# Editing a nanobody against ribonuclease P protein component 4

The target is ribonuclease P protein component 4 from Nitrososphaerota.

Target sequence: MKHAKRKIALERMYVLINNAISNARINPDLAQKQASLARRISTHHRIKMPYELRINFCKQCKNFIAPGINSRIRLGRTPLKSIRITCNFCEHTYRKVIAQSS

Starting nanobody, numbered sequentially along the chain: QVQLQESGGGLVQPGGSLRLSCAASGFPIDISIMSWVRQAPGEGREWVSDIFPDDGETFYADSVKGRFTIARDNVKNTLYLLMDSLKSDDTAVYYCARYRFGVISDNRDDRYHWGQGTQVTVSS

Here is the predicted structure of the unmutated complex.
Amino acid sequence: MKHAKRKIALERMYVLINNAISNARINPDLAQKQASLARRISTHHRIKMPYELRINFCKQCKNFIAPGINSRIRLGRTPLKSIRITCNFCEHTYRKVIAQSS
Amino acid sequence: QVQLQESGGGLVQPGGSLRLSCAASGFPIDISIMSWVRQAPGEGREWVSDIFPDDGETFYADSVKGRFTIARDNVKNTLYLLMDSLKSDDTAVYYCARYRFGVISDNRDDRYHWGQGTQVTVSS
Repeated sequence: MKHAKRKIALERMYVLINNAISNARINPDLAQKQASLARRISTHHRIKMPYELRINFCKQCKNFIAPGINSRIRLGRTPLKSIRITCNFCEHTYRKVIAQSS
Repeated sequence: QVQLQESGGGLVQPGGSLRLSCAASGFPIDISIMSWVRQAPGEGREWVSDIFPDDGETFYADSVKGRFTIARDNVKNTLYLLMDSLKSDDTAVYYCARYRFGVISDNRDDRYHWGQGTQVTVSS
């Protein structure tokens, strides 16, 4: 019961964020609504959104951001694989680690 | 590249204990649902346990509740299965697995990245 509900919640978050990314250029209002719903699923179920999905939200203003549409992305320096994200809504810049190096 | 390598299997007597390890590379272990799944000879794969990302909430199959403990060490990027009170029915190959969100498939095995497996044999 609880196990299945948590799995379904995580799956729904992935679907909503993927759909938001697909809509980000063509229908930005829908993309924001889809991403907002994913956040609400996370808070309602008390499940921290997976790291892969959190990259699509500005750490400062919490708006949905998609690469090259409402955010700018640069590769970070070695040794860690990371990206630098600048939000076009609030201009905040921060880093996300995308993989651990060995 | 996601890689999972299990270790710690072996031969143990009924009532014994064993600790399995799964070294993960290519991703931080705490951002995924991590699982142990086992397969006895001639049988299908049986889910054993999950640990969820972030808060680390754990879930167990009824057949192992109270005897097995799933745990992770985020510094070593390693998943563990602590097995106590082992029975002959626990004899199987134990796989470490990472759940793949968003994969649409009728085949359950496609929903995971799999390790190579480690053999656990419970026999007197």

All structures and binding outcomes described here are computational predictions, and none has been measured.

## The CDR3 loop

The first trial changes the binder's tyrosine 99 to leucine in CDR3, the third binding loop, and is predicted to weaken binding. Neither version can be placed reliably on the target, so contacts cannot explain the result. The starting design remains the baseline, the best design so far, on which each trial builds.

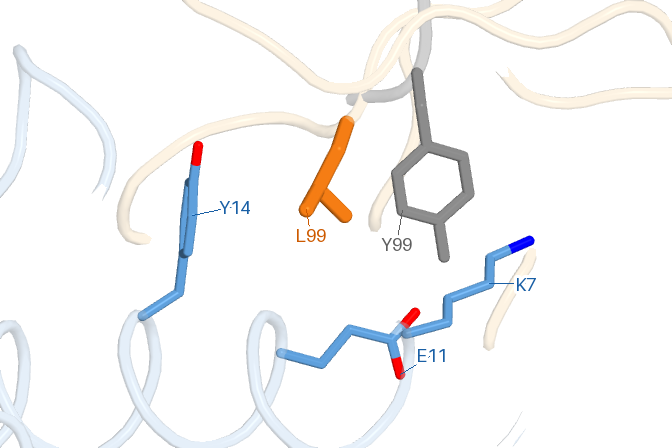
Tyrosine 99 to leucine near target Lys7, Glu11 and Tyr14, with the old side chain gray, the new one orange and target residues blue. Throughout, dashed lines are the polar contacts of just the one model drawn; the text counts only contacts that most of the models share.

Changing phenylalanine 101 to arginine is computed to be unfavorable. A flexible, charged side chain replaces a hydrophobic ring, but the binding geometry is too uncertain to show why this matters.

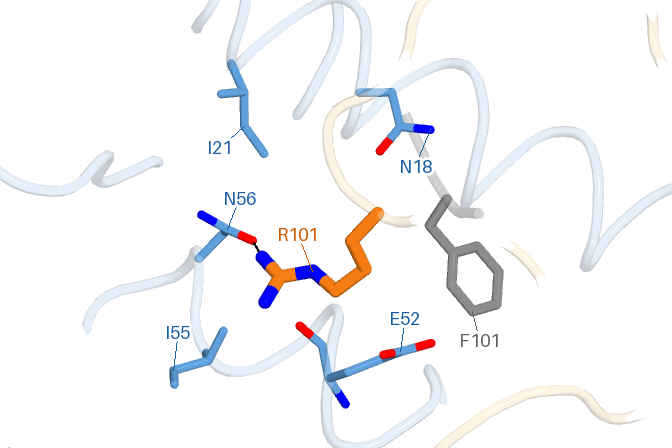
Phenylalanine 101 to arginine near target Asn18, Ile21 and Glu52, with the old binder laid onto the new pose.

With the edit of isoleucine 104 to valine, predicted affinity stays about the same. Trimming one carbon from this branched side chain leaves the placement unresolved, and the edit is not kept.

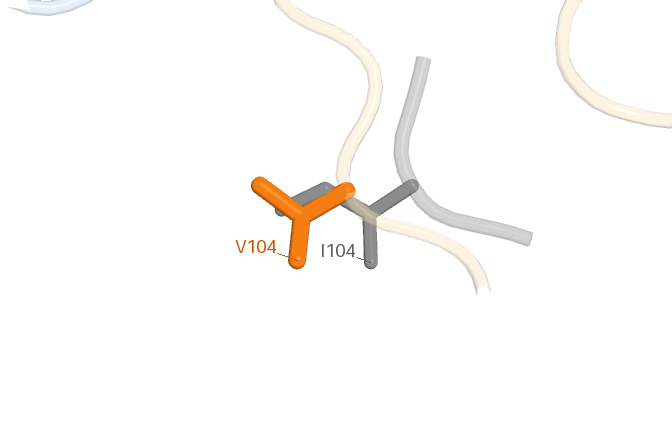
Isoleucine 104 to valine, with no target residue close enough to be drawn.

## CDR1, CDR2 and their neighbors

The next trial changes proline 28 to glycine in CDR1 and phenylalanine 59 to asparagine in CDR2, and predicted affinity falls. Glycine generally loosens a backbone and asparagine offers less hydrophobic surface, but without a dependable structure neither effect can be blamed.

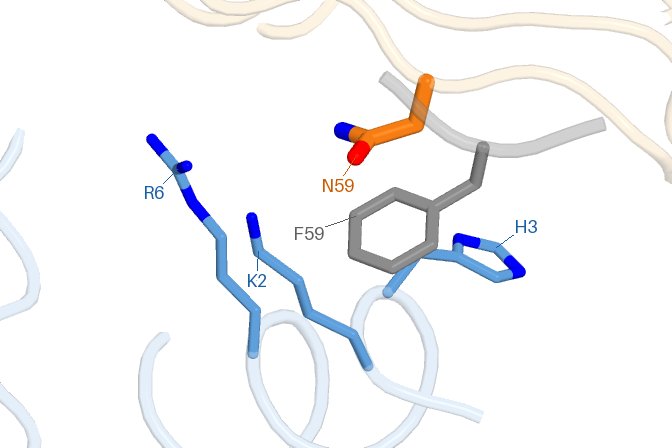
Phenylalanine 59 to asparagine near target Lys2, His3 and Arg6.

Changing aspartate 30 to arginine in CDR1 and phenylalanine 52 to tyrosine in CDR2 gives a design predicted to bind worse. One edit reverses a charge and the other adds a hydroxyl group, yet the binder still finds no well-defined orientation.

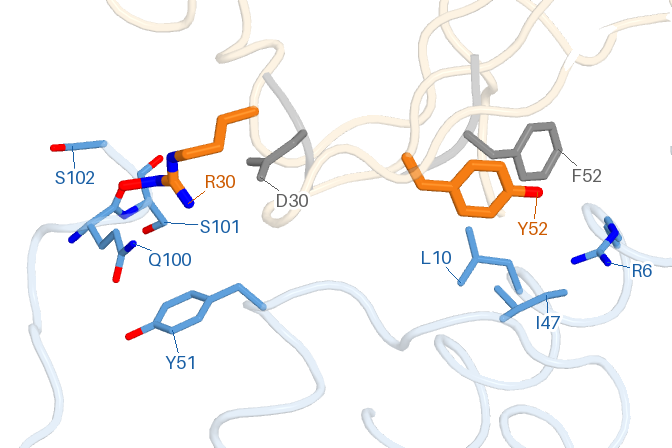
Phenylalanine 52 to tyrosine and aspartate 30 to arginine, with target residues including Arg6, Leu10, Ile47 and Tyr51.

The combination of phenylalanine 59 to leucine and, in CDR3, glycine 102 to proline is predicted to weaken binding. Proline could restrict the shapes open to the loop, although there are no trustworthy contacts to support that reading.

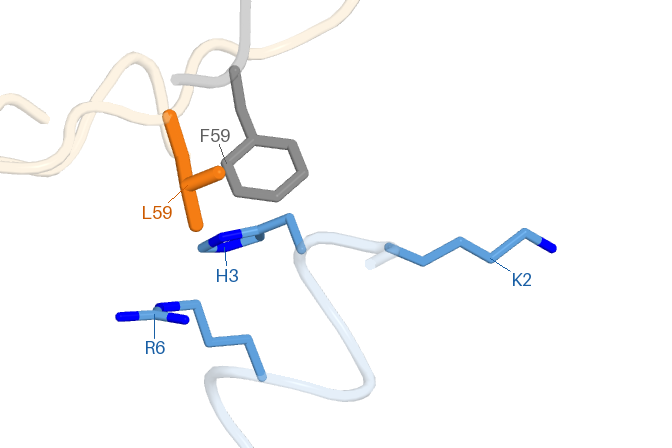
Phenylalanine 59 to leucine near target Lys2, His3 and Arg6.

A trial changing proline 28 to leucine and isoleucine 31 to arginine in CDR1, with phenylalanine 52 to leucine in CDR2, is computed to be unfavorable. The complex remains poorly defined, and the effects of the edits cannot be separated.

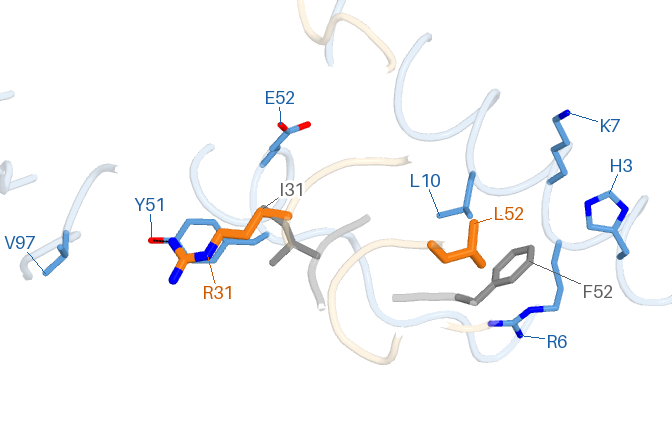
Phenylalanine 52 to leucine and isoleucine 31 to arginine, with target residues including Arg6, Leu10, Tyr51 and Glu52.

Pairing isoleucine 31 to arginine with phenylalanine 59 to tyrosine leaves predicted binding essentially unchanged. The binder now has a definite position, with Arg31 against target Tyr51 and Tyr59 against target His3. These contacts bring no clear predicted gain, so the starting design remains the baseline.

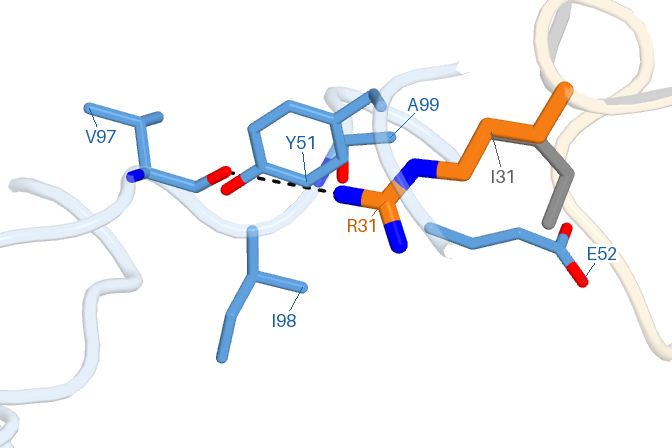
Isoleucine 31 to arginine near target Tyr51, Glu52 and Val97, with the old binder laid onto the new pose.

## Binder positions 33, 52, 57 and 99

Changing isoleucine 33 to tyrosine in CDR1 and tyrosine 99 to histidine in CDR3 is predicted to strengthen binding. Where the baseline has no reliable contacts, Tyr33 hydrogen bonds to target His3 and rests against target Lys7 and Leu10, while His99 only grazes target Lys7 and Glu11. Tyrosine plausibly suits this helical patch because it offers both a ring for nonpolar surfaces and a hydroxyl for a polar partner. This trial alone cannot divide the credit, and both edits enter the baseline.

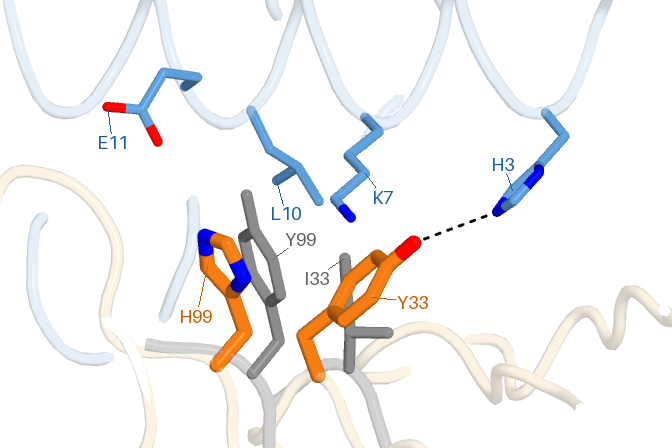
Isoleucine 33 to tyrosine and tyrosine 99 to histidine near target His3, Lys7, Leu10 and Glu11.

When CDR2 receives the edits phenylalanine 52 to isoleucine and glutamate 57 to aspartate, predicted affinity falls sharply. In the baseline, Phe52 lies against target His3, Arg6, Lys7 and Leu10, and Glu57 forms salt bridges with target Lys2 and Arg6. The edited binder can no longer be placed with confidence. Isoleucine may cover too little of this surface, or the shorter aspartate may fail to reach the basic residues despite keeping the charge. Neither edit is retained.

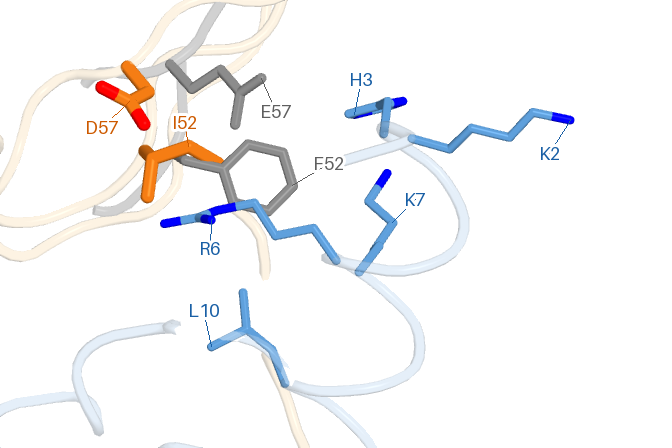
Phenylalanine 52 to isoleucine and glutamate 57 to aspartate near target Lys2, His3, Arg6, Lys7 and Leu10.

The single edit of histidine 99 to leucine gives a design predicted to bind far better. In place of histidine's glancing contacts, Leu99 nestles against target Leu10, Glu11 and Tyr14, whose hydrocarbon surfaces probably suit an aliphatic side chain. The binder also shifts, bringing Pro53 against target Pro50 and framework Trp47 against target Lys7, while Asp54 hydrogen bonds to the backbone of target Tyr51. In exchange, Tyr33 loses its hydrogen bond to target His3, Trp47 leaves that histidine, and Phe52 leaves target Lys7.

Leu99 joins the baseline. The same residue is computed to be unfavorable in the first trial, whose design differs from this one only in having isoleucine at position 33. Its benefit therefore appears to depend on Tyr33, which may help seat the binder so that leucine meets its partners.

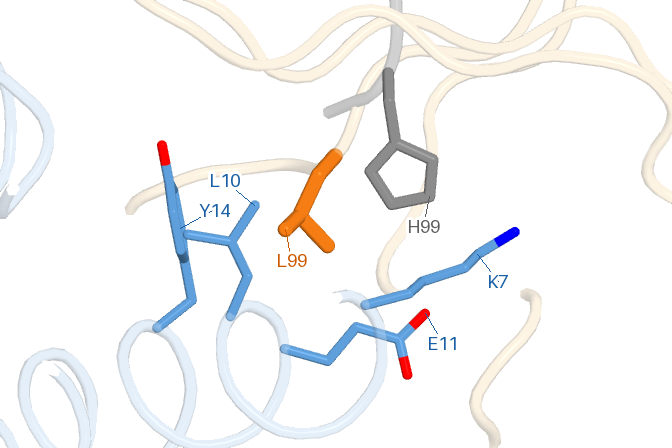
Histidine 99 to leucine near target Lys7, Leu10, Glu11 and Tyr14.

## Around target Asn18 and residues 50 to 54

Predicted affinity rises when aspartate 30 to glycine in CDR1 is combined with arginine 98 to leucine and isoleucine 104 to valine in CDR3. Val104 keeps isoleucine's contact with target Asn18 and adds target Asn19. Position 30 has no persistent partner before or after, and Leu98 gives up arginine's salt bridge to target Glu52 without replacing it. Elsewhere, Asp54 gains a salt bridge to target Arg54, Trp47 returns from target Lys7 to His3, and Phe101 leaves target Tyr14.

All three edits enter the baseline. The gain may come from an indirect adjustment of the loops, but no single edit can be credited, since the earlier neutral test of Val104 involves a binder with no settled position.

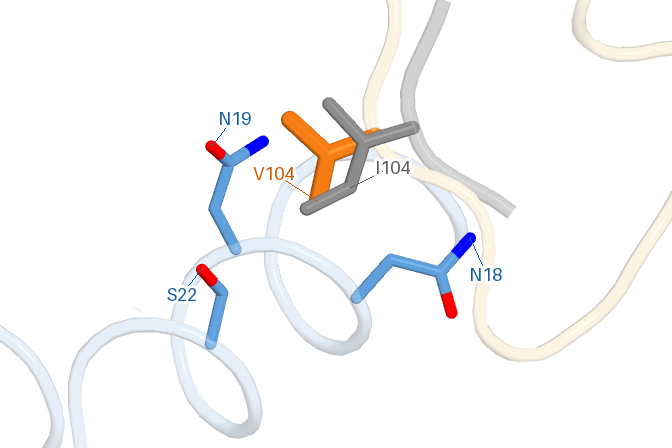
Isoleucine 104 to valine near target Asn18, Asn19 and Ser22.

Changing phenylalanine 59 to leucine and phenylalanine 101 to proline is computed to be strongly unfavorable. Leu59 preserves the contact with target His3, whereas Pro101 keeps only target Glu52 from a patch that also includes Ile21 and Leu53. Binder Trp47 and Asp50 trade packing against target His3 for Lys7, where Asp50 gains a salt bridge, and Asp54 loses its bridge to target Arg54. Lost hydrophobic contact and a stiffer CDR3 are plausible causes, though Leu59 may contribute. The baseline stands.

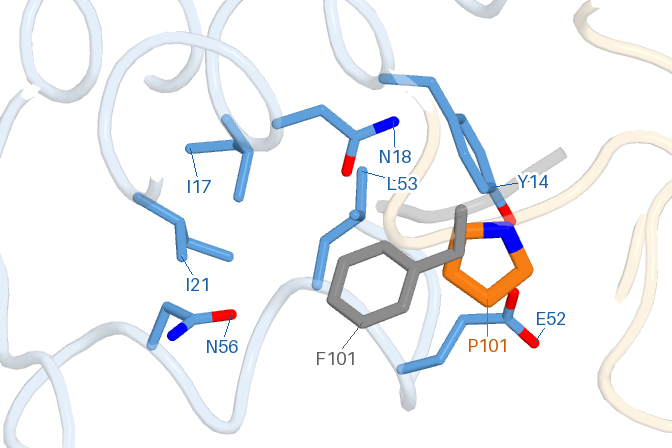
Phenylalanine 101 to proline, with target residues including Tyr14, Asn18, Ile21, Glu52 and Leu53.

In CDR2, the edit of aspartate 54 to tyrosine is predicted to weaken binding greatly. Tyr54 retains the hydrogen bond to the backbone of target Tyr51 and adds contacts with target Lys48 and Pro50, but the salt bridge to target Arg54 becomes a hydrogen bond. Binder Ile31 also leaves target Tyr51, and target His3 loses its contact with Trp47 and its hydrogen bond with Asp50. The bulky, neutral ring may disturb the wider fit, which would explain why its extra local contacts do not help. Asp54 stays.

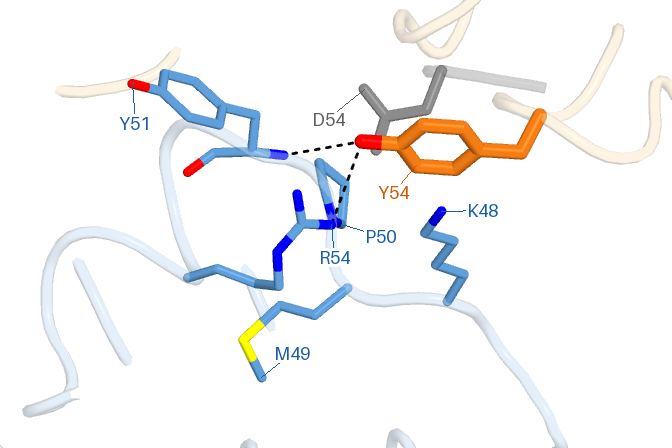
Aspartate 54 to tyrosine near target Lys48, Met49, Pro50, Tyr51 and Arg54.

## The target's helical face from His3 to Asn18

With the edit of leucine 99 to glutamine, predicted affinity falls steeply. Gln99 still touches target Tyr14 but loses Leu10 and Glu11, and the backbone of neighboring Arg100 loses its hydrogen bond to target Asn18. New polar links from Tyr33 and Asp50 to target Lys7 do not compensate. Because glutamine is similar to leucine in size, its polarity is the likely problem, and Leu99 is retained.

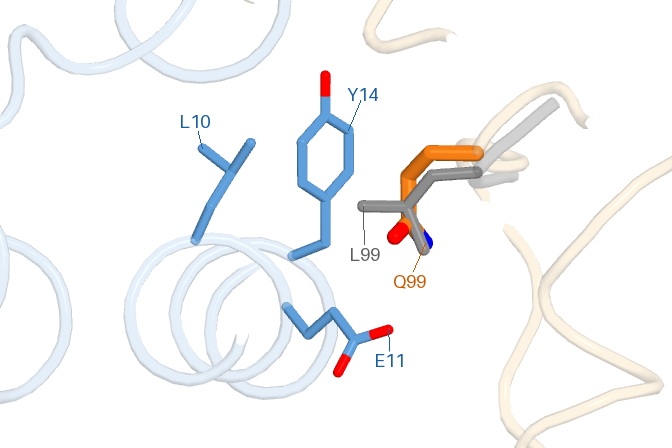
Leucine 99 to glutamine near target Leu10, Glu11 and Tyr14.

Changing phenylalanine 52 to tryptophan and leucine 99 to phenylalanine yields a design predicted to bind far worse. Trp52 keeps the contacts with target His3, Arg6, Lys7 and Leu10 and also reaches target Ile47. Phe99 holds target Glu11 and Tyr14 but loses Leu10. Either larger ring may fit poorly, which suggests that shape matters as well as hydrophobicity. Both edits are set aside.

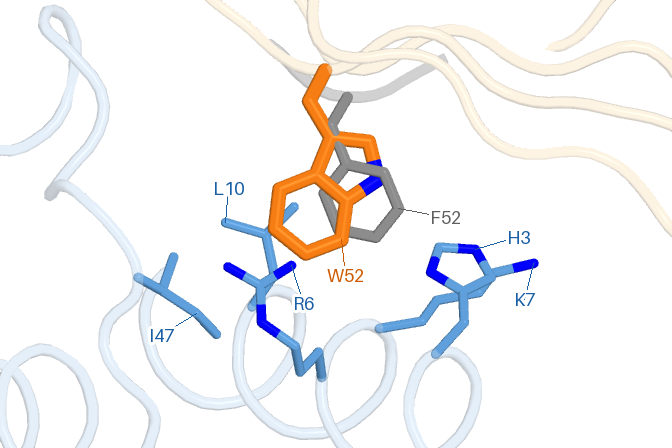
Phenylalanine 52 to tryptophan near target His3, Arg6, Lys7, Leu10 and Ile47.

The CDR3 edit of glycine 102 to asparagine is computed to be roughly neutral. Both residues hydrogen bond to target Asn18 through the backbone, which probably explains why the added side chain is tolerated. The salt bridge from Asp54 to target Arg54 disappears with little effect, suggesting that its loss alone does not account for the Tyr54 result. The baseline keeps Gly102.

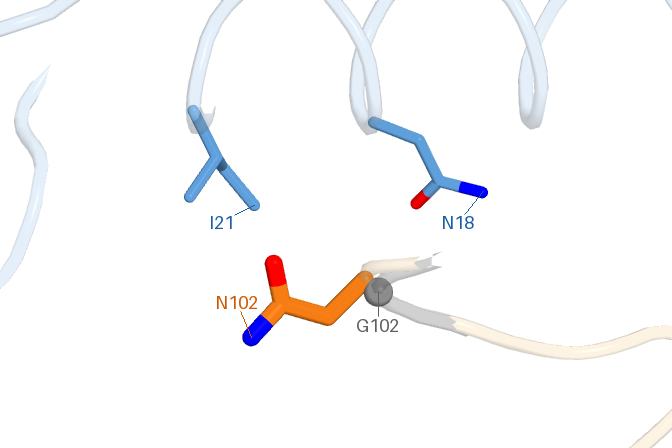
Glycine 102 to asparagine near target Asn18 and Ile21.

## The whole interface

The best design carries aspartate 30 to glycine, isoleucine 33 to tyrosine, arginine 98 to leucine, tyrosine 99 to leucine and isoleucine 104 to valine. It is predicted to bind far better than the starting nanobody, and its interface is modelled with confidence.

Final sequence: QVQLQESGGGLVQPGGSLRLSCAASGFPIGISYMSWVRQAPGEGREWVSDIFPDDGETFYADSVKGRFTIARDNVKNTLYLLMDSLKSDDTAVYYCALLRFGVVSDNRDDRYHWGQGTQVTVSS

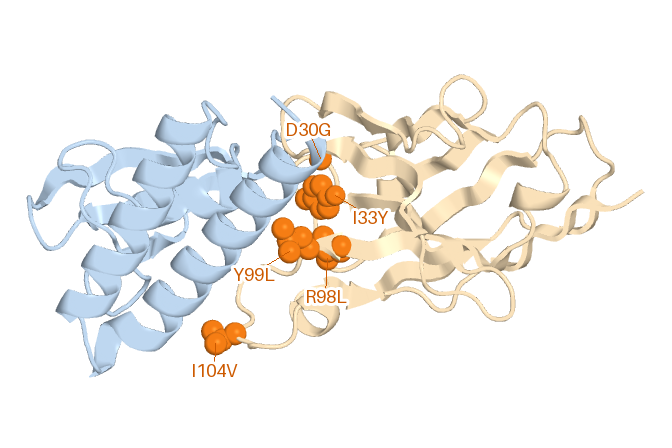
The whole final complex, with the target pale blue, the binder pale orange and side chains that differ from the start as orange spheres.

The predictions favor a binder that covers the target's helical face around Leu10 with well-fitted nonpolar surface. The clearest preferences are tyrosine at binder position 33, against target Lys7 and Leu10, and leucine at 99, against target Leu10, Glu11 and Tyr14. Aromatic Phe52 extends this patch, and Phe101 covers target Ile21, Glu52 and Leu53, although the structural evidence for both comes from paired edits.

Around this core, the favored design supplies matching polar groups. Its acidic Asp50, Asp54 and Glu57 meet target His3, Arg54 and Arg6 respectively, while Arg108 and Tyr112 engage target Glu11. CDR3 holds target Asn18 through the backbone at positions 100, 102 and 103, with the small Val104 alongside. Most of these polar contacts are not tested individually.

The predictions disfavor polar glutamine at 99 and bulky tyrosine at 54. With less certainty about the individual edits, they also argue against proline at 101, shortening 52 and 57 together, and enlarging 52 and 99 together. Added contacts at one position are a poor guide, because the predictions favor side chains that preserve the fit of the whole interface.